The target was the iron transporter FeoA from Pseudomonadota.

Target sequence: MDMSRTVVPALDLVSLPRRQRATVAAIDWTRLAVPEARRLRELGFDEGVAVEVLHRASLGSGPIACRIGRMTVALRRAVAGAVHVAPATAE

Starting nanobody, numbered sequentially along the chain: EVKLVESGGGLVQPGGSLRLSCAASGSLSRFILMGWYRQTPGKQRDLVADITSNGDANYGDSVKGRFTISRDNTKNTVYLQMNSLKPEDTAVYYCYGAIDGEPDYWGQGTQVTVSS

A model of the two together, with the target as the first chain:
């Protein structure tokens, strides 16, 4: 860990509980390789977009399946860790 | 109960091709993510390719450009077309599937051996 801010209570997609509704709060583009960043943009990840984790692969390095808008996408955990989220409050 | 059954593994020469199939016993539409992992003895399973219910495909770096994953919902089958095979592709290949709200599903694995 470096001198960067501790993100508390902000969550990322790795930590977001399954089926908890959230919105994308920020994306740490500096953590992403060029192809990874391009894929996130193509999939429609942007601040304010609704997101929900649907499944985490049981293998520790396995992908996280999430809903972004109307799409279901799979992200490697390293990529998901760059996506910070704000949980929605109860309706 | 959902089961995943792989087929298509075998022995092939370097530069050759194989097509793996993974048939689901239930409707493929229940899977939000399906794909393939591979494992060599003494190593962790590595992602080869996955594909979502809407057809978004992702590949491990070592197989990009050589392997293609596809999904046929009418046949309840996921395919992995493997071209330009190399000895380092030798592994047990496992079909993998995720259904929302359920533990992961795994096939029993199929051996792919690339050797002259």
């Amino acid at each position: 860990m470096d001198m960067s801010r501790t993100v508390v209570p902000a969550l990322d997609l790795v930590s977001l509980p399954r089926r908890q509704r959230a919105t994308v709060a920020a994306i740490d583009w500096t953590r992403l390789a060029v192809p990874e960043a391009r894929r996130l943009r193509e999939l429609g990840f942007d601040e304010g977009v609704a997101v929900e984790v649907l499944h985490r692969a049981s293998l520790g390095s396995g992908p996280i399946a999430c809903r972004i808008g109307r799409m279901t996408v799979a992200l490697r955990r390293a990529v998901a860790g760059a996506v910070h989220v704000a949980p929605a409050t109860a309706e | 109960e959902v089961k995943l059954v792989e087929s298509g593994g075998g022995l092939v020469q370097p530069g050759g091709s194989l097509r793996l199939s993974c048939a689901a016993s239930g409707s493929l539409s229940r899977f939000i993510l399906m794909g393939w992992y591979r494992q060599t003895p003494g190593k962790q399973r590595d992602l080869v390719a996955d594909i979502t219910s809407n057809g978004d495909a992702n590949y491990g770096d070592s197989v990009k450009g050589r392997f293609t994953i596809s999904r046929d919902n009418t046949k309840n089958t996921v395919y992995l077309q493997m071209n330009s095979l190399k000895p380092e592709d030798t592994a047990v290949y496992y079909c993998y599937g995720a259904i929302d709200g359920e533990p992961d599903y795994w096939g029993q694995g199929t051996q792919v051996t690339v050797s002259s």

All structures were modeled rather than measured, so every effect on binding is a prediction.

## Mutant 1

The A98L, E102G, P103G mutant was predicted to bind far more strongly than the starting design and became the incumbent. Where the start had no reliable binding mode, Leu98 in CDR3 now packed against target Pro63 and Ala65, while the glycines only grazed the target near His55. Leucine plausibly suited this nonpolar patch and the glycines may have relaxed the loop, but their contributions were not separated.

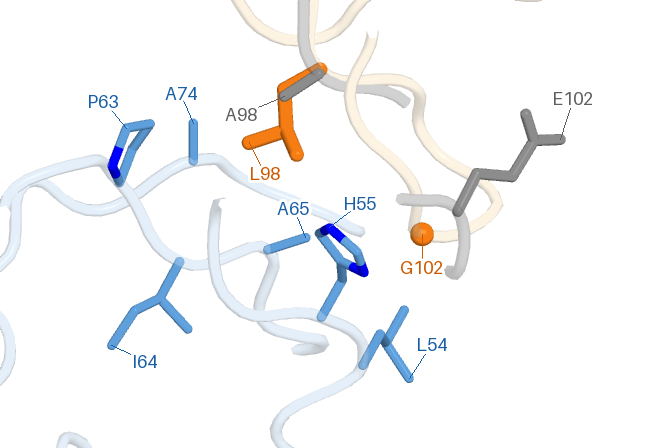
A98L and E102G near target His55, Pro63 and Ala65, with the old binder overlaid on the new pose (old side chains gray, new orange, target blue). Dashes in these pictures mark polar contacts in a single prediction; the description keeps to bonds found in a majority of the models.

## Mutant 2

The G101W, D104L mutant showed greatly reduced predicted binding and had no dependable pose. In the incumbent's CDR3, Gly101 brushed target Arg19, and Asp104 hydrogen-bonded to target His55 and Ser58. Leucine could not form those bonds, and tryptophan may have crowded the loop.

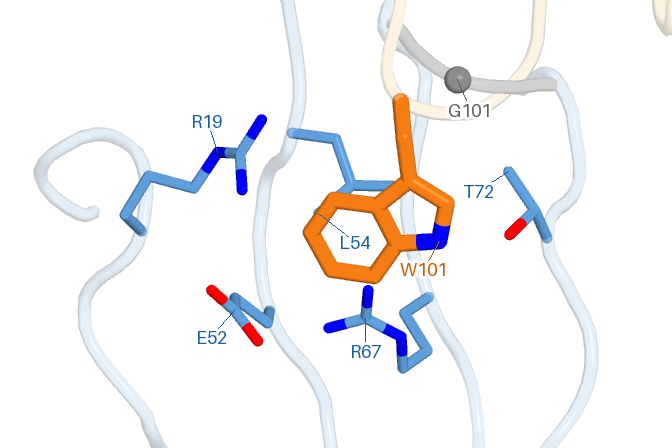
G101W overlaid on the earlier pose, near target Arg19, Leu54 and Arg67.

## Mutant 3

Together, D50T, T52R and G103K were strongly affinity-reducing in the model, leaving no credible complex. Asp50 in CDR2 had formed a salt bridge with target Arg76, while Thr52 lay near target Arg39 and Arg76, and Gly103 near target His55. Removing an acid and adding positive charge beside the arginines was probably unfavorable.

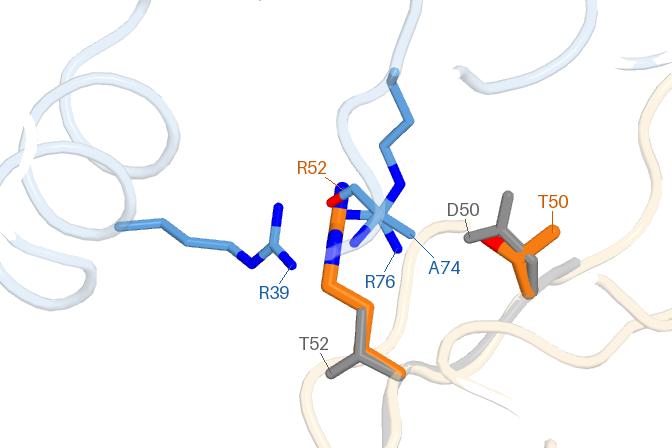
T52R and D50T overlaid on the earlier pose, near target Arg39 and Arg76.

## Mutant 4

Predicted binding by the N58G, G101L, D104E mutant trailed far behind the incumbent's, with no settled pose. Glycine removed the Asn58 side chain that had rested on target Arg76, and Leu101 added bulk to CDR3. Glu104 kept the charge but may have been too long for aspartate's hydrogen-bonding geometry.

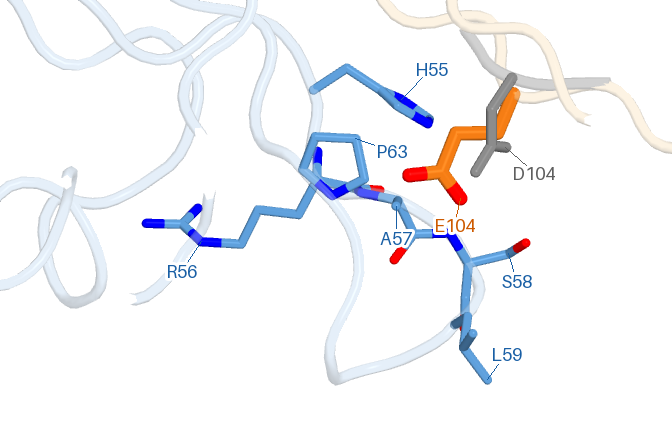
D104E overlaid on the earlier pose, near target His55, Ala57 and Ser58.

## Mutant 5

Versus the incumbent, the N58H, G102E mutant was probably a much weaker binder. It could not be placed reliably. Histidine put a larger ring where Asn58 had met target Arg76, and Glu102 restored the starting acid where glycine had skimmed target Leu54 and His55. Either could have been responsible.

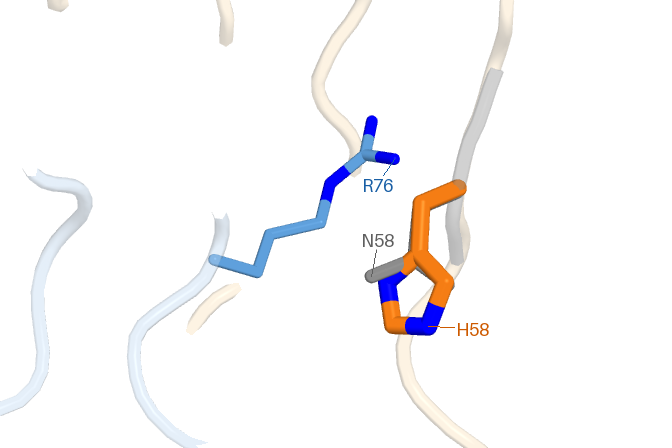
N58H overlaid on the earlier pose, beside target Arg76.

## Mutant 6

The I32L, T52L, D100E mutant showed improved predicted binding and became the incumbent. In CDR1, Leu32 kept isoleucine's contacts with target Val73 and Ala74 but exchanged Ala65 for Thr72, while binder Leu33 lost target Ala74. Leu52 packed against target Arg39 and Arg76, which threonine had scarcely reached, possibly exploiting their aliphatic stems. Glu100, like the aspartate, lay against target Thr72.

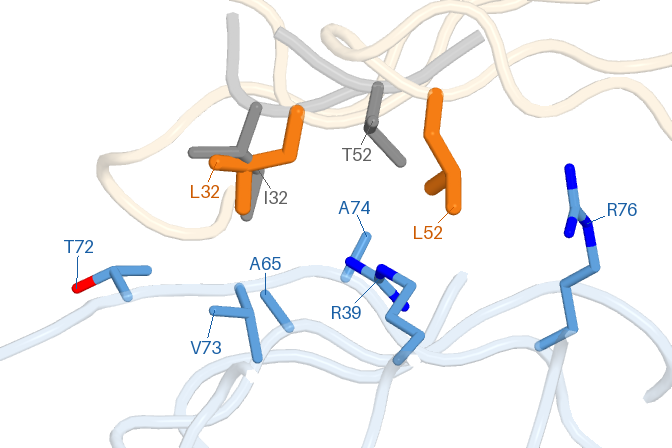
I32L and T52L with target Arg39, Thr72, Val73, Ala74 and Arg76.

## Mutant 7

The combination L52S, N54Y, D56R sharply lowered predicted affinity. Ser52 gave up leucine's packing on the target arginines, and Tyr54, like asparagine, hardly reached target Arg39. Arg56 gained a salt bridge to target Glu36 and contacts with Pro35, but replaced aspartate's salt bridge to target Arg76 with positive charge near both arginines. Repulsion may have outweighed the gains.

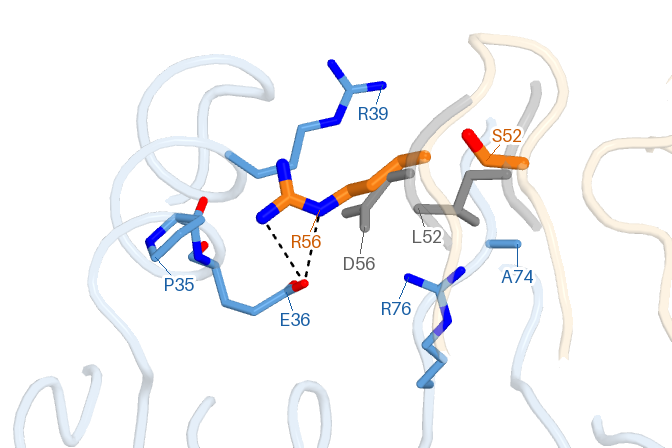
D56R and L52S with target Pro35, Glu36, Arg39 and Arg76.

## Mutant 8

Modeled binding by the L32Q, D50S, D104S mutant fell far below the incumbent's, and no reliable pose emerged. Gln32 put a polar amide where leucine had covered target Thr72 to Ala74. The serines removed the acids that had engaged target Arg76 and His55/Ser58, so separate parts of the interface were probably disturbed at once.

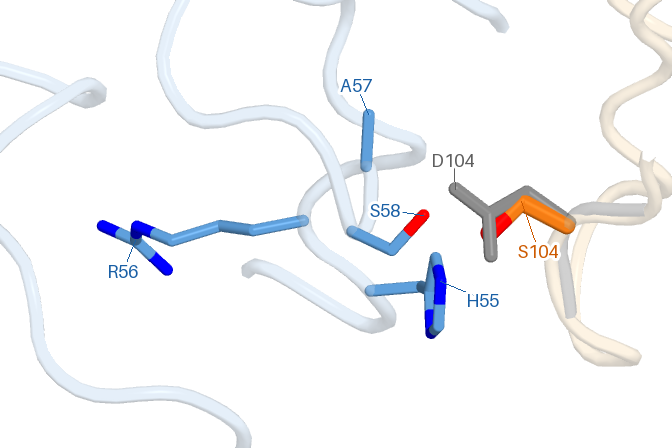
D104S overlaid on the earlier pose, near target His55, Ala57 and Ser58.

## Mutant 9

The L32V, N58S, G102S mutant was probably much weaker than the incumbent, and its placement was uncertain. Shorter side chains may have lost the packing of Leu32 on target Thr72 to Ala74 and of Asn58 on target Arg76. Ser102 replaced a glycine with little target contact.

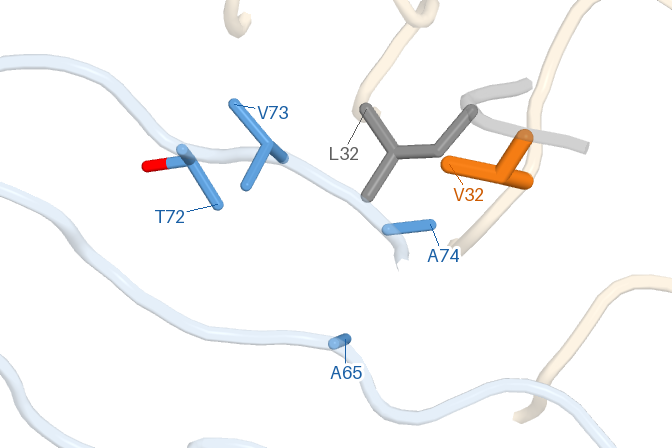
L32V with target Ala65, Thr72, Val73 and Ala74.

## Mutant 10

The L33I, D104E mutant showed a large drop in predicted binding. Ile33 kept target Pro63 and added Ala74. Glu104 still hydrogen-bonded to target Ser58 but lost the bond to His55 and the packing around it. Other contacts rearranged, with binder Leu32 leaving target Ala74 and binder Tyr96 leaving target Pro63. Charge alone appeared insufficient at position 104, although Ile33 may have contributed.

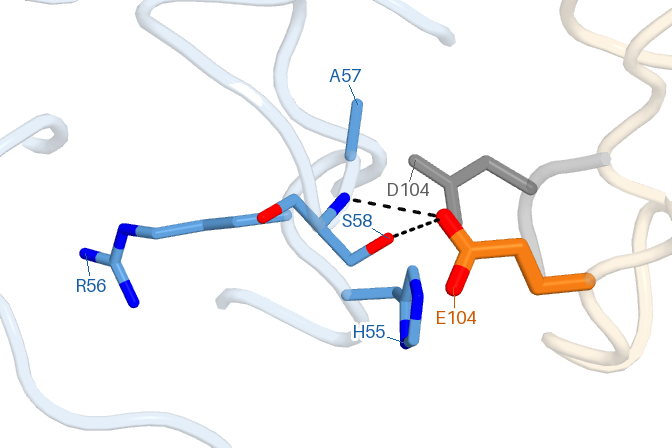
D104E with target His55, Ala57 and Ser58.

## Mutant 11

L32V, L52T and A57W together were predicted to be strongly affinity-reducing, and no convincing complex formed. Val32 shortened the side chain on the target's Thr72 to Ala74 strand, and Thr52 replaced the leucine lying against the target arginines. Trp57 added considerable bulk where alanine had just touched target Arg76.

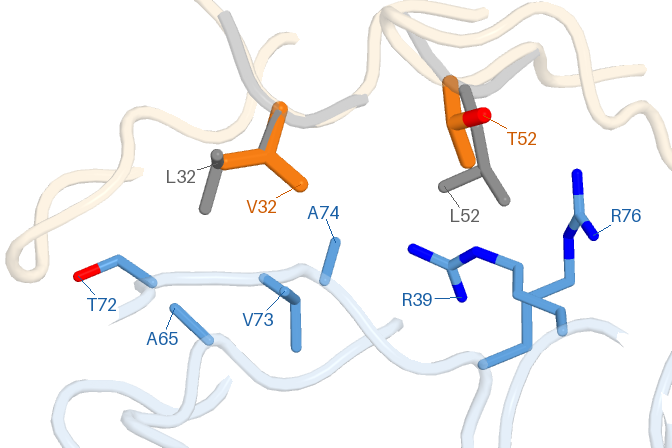
L32V and L52T overlaid on the earlier pose, near target Arg39, Val73, Ala74 and Arg76.

## Mutant 12

Predicted binding by the L52T, N54D mutant surpassed that of the incumbent, which it replaced. Asp54 formed a salt bridge with target Arg39, which asparagine had only grazed. Thr52 kept packing on Arg39 but not Arg76. Binder Leu32, Leu33 and Asp56 gained contacts with target Ala65, Ala74 and Arg39, respectively. The new charge pair was a plausible cause, though it was not tested alone.

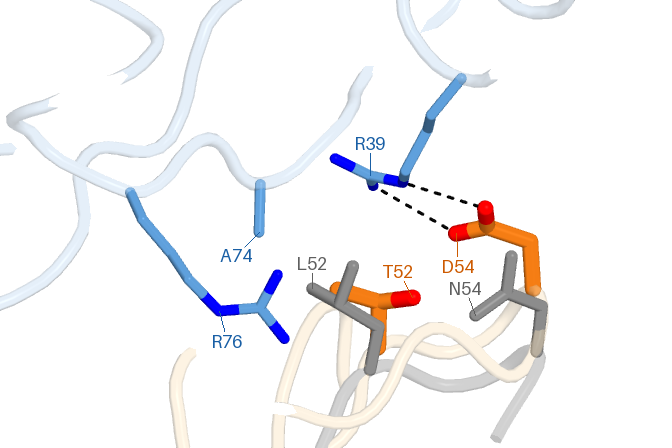
L52T and N54D with target Arg39 and Arg76.

## Mutant 13

Against the incumbent, the D50Q, N58Q, L98I mutant was probably a far weaker binder, and its pose shifted. Gln50 met target Pro63 instead of pairing with Arg76, Gln58 moved from target Arg76 to Arg39, and Ile98 left target Pro63 and Ala65 for His55. Binder Leu32 also lost target Ala65, Val73 and Ala74. Chemically modest changes thus appeared to put the interface out of register.

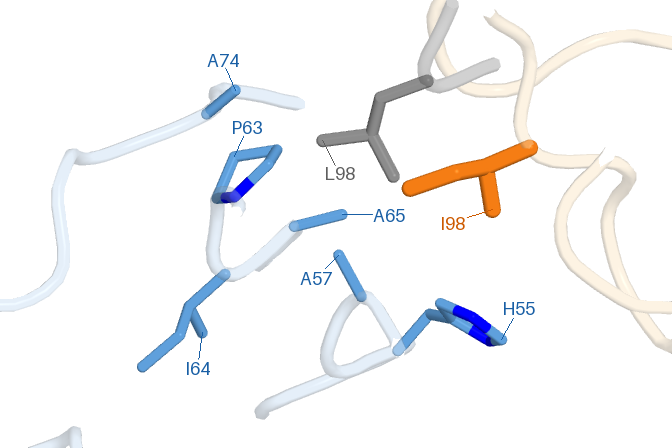
L98I with target His55, Pro63 and Ala65.

## Mutant 14

The L32I, T52A, D104T mutant showed much poorer predicted binding, without a trustworthy pose. Ala52 shortened the side chain against target Arg39, and Thr104 removed the carboxylate that had bonded to target His55 and Ser58. Isoleucine at position 32 had supported a pose earlier, making it a less likely sole cause.

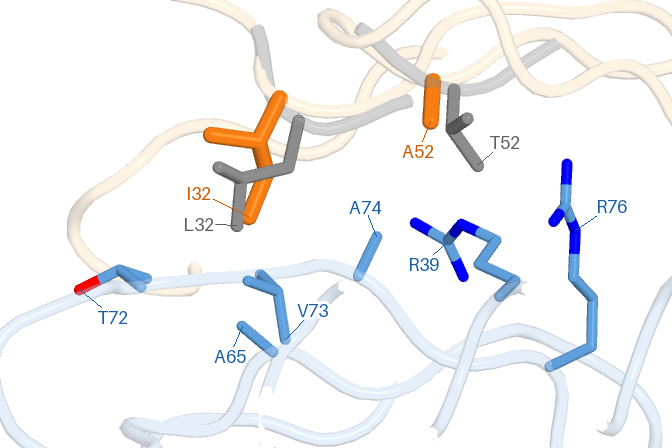
L32I and T52A with target Arg39, Ala65, Val73 and Ala74.

## Mutant 15

In the model, L32M, L33W and G102D jointly caused a large loss of affinity. Met32 lost target Ala65, whereas Trp33 kept target Pro63 and Ala74 and added Arg76. Asp102 made no steady contact, and binder Thr52 left target Arg39. These small contact changes did not readily explain the size of the loss.

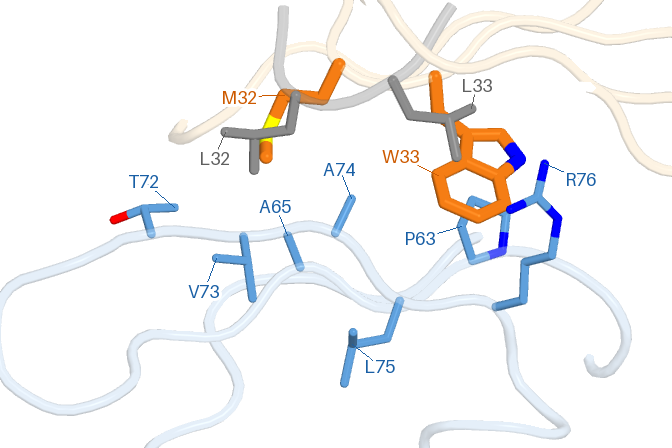
L32M and L33W with target Pro63, Ala65, Ala74 and Arg76.

## Mutant 16

Predicted binding by the D54S, D56I mutant lagged far behind the incumbent's. Ser54 lost the salt bridge to target Arg39. Ile56 kept its backbone hydrogen bond to target Arg76 but lost that salt bridge and the packing on Arg39. This suggested that at least one of these acids was important.

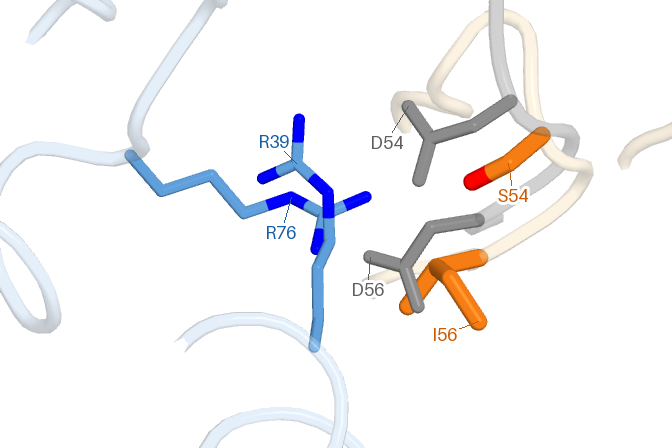
D56I and D54S with target Arg39 and Arg76.

## Mutant 17

The T52W, L98W, E100T mutant was probably far weaker than the incumbent and yielded no reliable pose. Tryptophans may have overfilled the spaces that Thr52 had occupied at target Arg39 and Leu98 at target Pro63 and Ala65. Thr100 also shortened and neutralized the side chain against target Thr72.

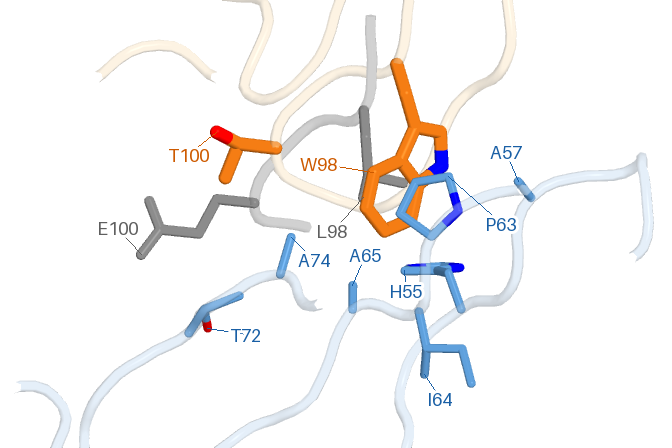
L98W and E100T with target Pro63, Ala65 and Thr72.

## Mutant 18

The R30I, D56E, Y96R mutant showed severely reduced predicted binding, with no well-defined complex. Isoleucine could not reproduce Arg30's hydrogen bond to the target Thr72 backbone, and Arg96 put charge where tyrosine had covered target Pro63. Glu56 lengthened the acid that had paired with target Arg76.

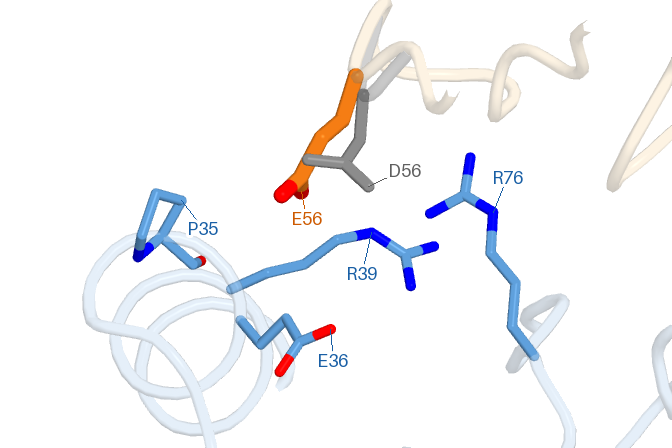
D56E overlaid on the earlier pose, near target Arg39 and Arg76.

## Mutant 19

A57T and G102Q together were approximately affinity-neutral in the model, and the incumbent was retained. Like their predecessors, Thr57 and Gln102 only brushed target Arg76 and His55, respectively, which probably explained the tolerance. Binder Glu100 gained a hydrogen bond to target Thr72, while binder Asp104 lost its bond to target His55.

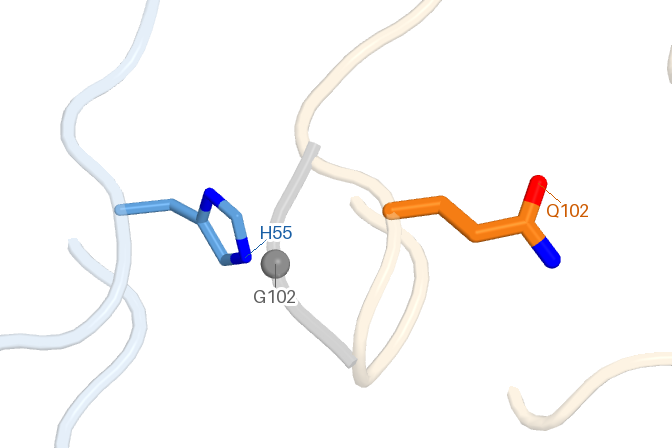
G102Q beside target His55.

## Overall design and target preferences

The best design was mutant 12, predicted to bind far better than the start. It carried I32L, N54D, A98L, D100E, E102G and P103G, with position 52 back at threonine.

Its sequence: EVKLVESGGGLVQPGGSLRLSCAASGSLSRFLLMGWYRQTPGKQRDLVADITSDGDANYGDSVKGRFTISRDNTKNTVYLQMNSLKPEDTAVYYCYGLIEGGGDYWGQGTQVTVSS

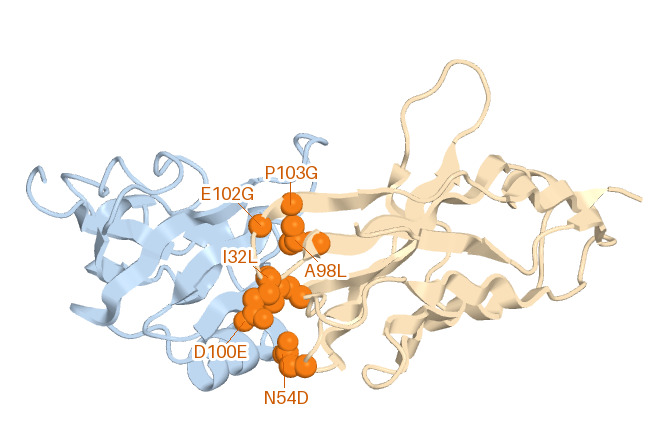
The whole final complex, with the target pale blue, the binder pale orange and side chains differing from the start as orange spheres.

The predictions favored an acidic CDR2 facing the target's arginines, with Asp50 and Asp56 paired to Arg76 and Asp54 to Arg39. Binder Asn58 and either threonine or leucine at position 52 packed alongside. On the target's largely nonpolar Pro63, Ala65, Val73 and Ala74 surface, they favored medium-sized hydrophobic side chains, namely binder Leu32, Leu33 and Leu98, with Tyr96 on Pro63. Around this core, binder Asp104 hydrogen-bonded to target His55 and Ser58, Arg30 and Glu100 engaged target Thr72, and framework Tyr37 and Trp106 packed against target Leu59. Binder positions 57 and 102 were peripheral and tolerated threonine and glutamine together.

The predictions disfavored removing the CDR2 acids, adding positive charge near the target arginines, introducing tryptophan in the paratope, and replacing Asp104, even with glutamate. Because every mutant combined mutations, these preferences were inferred from recurring patterns rather than established for single residues.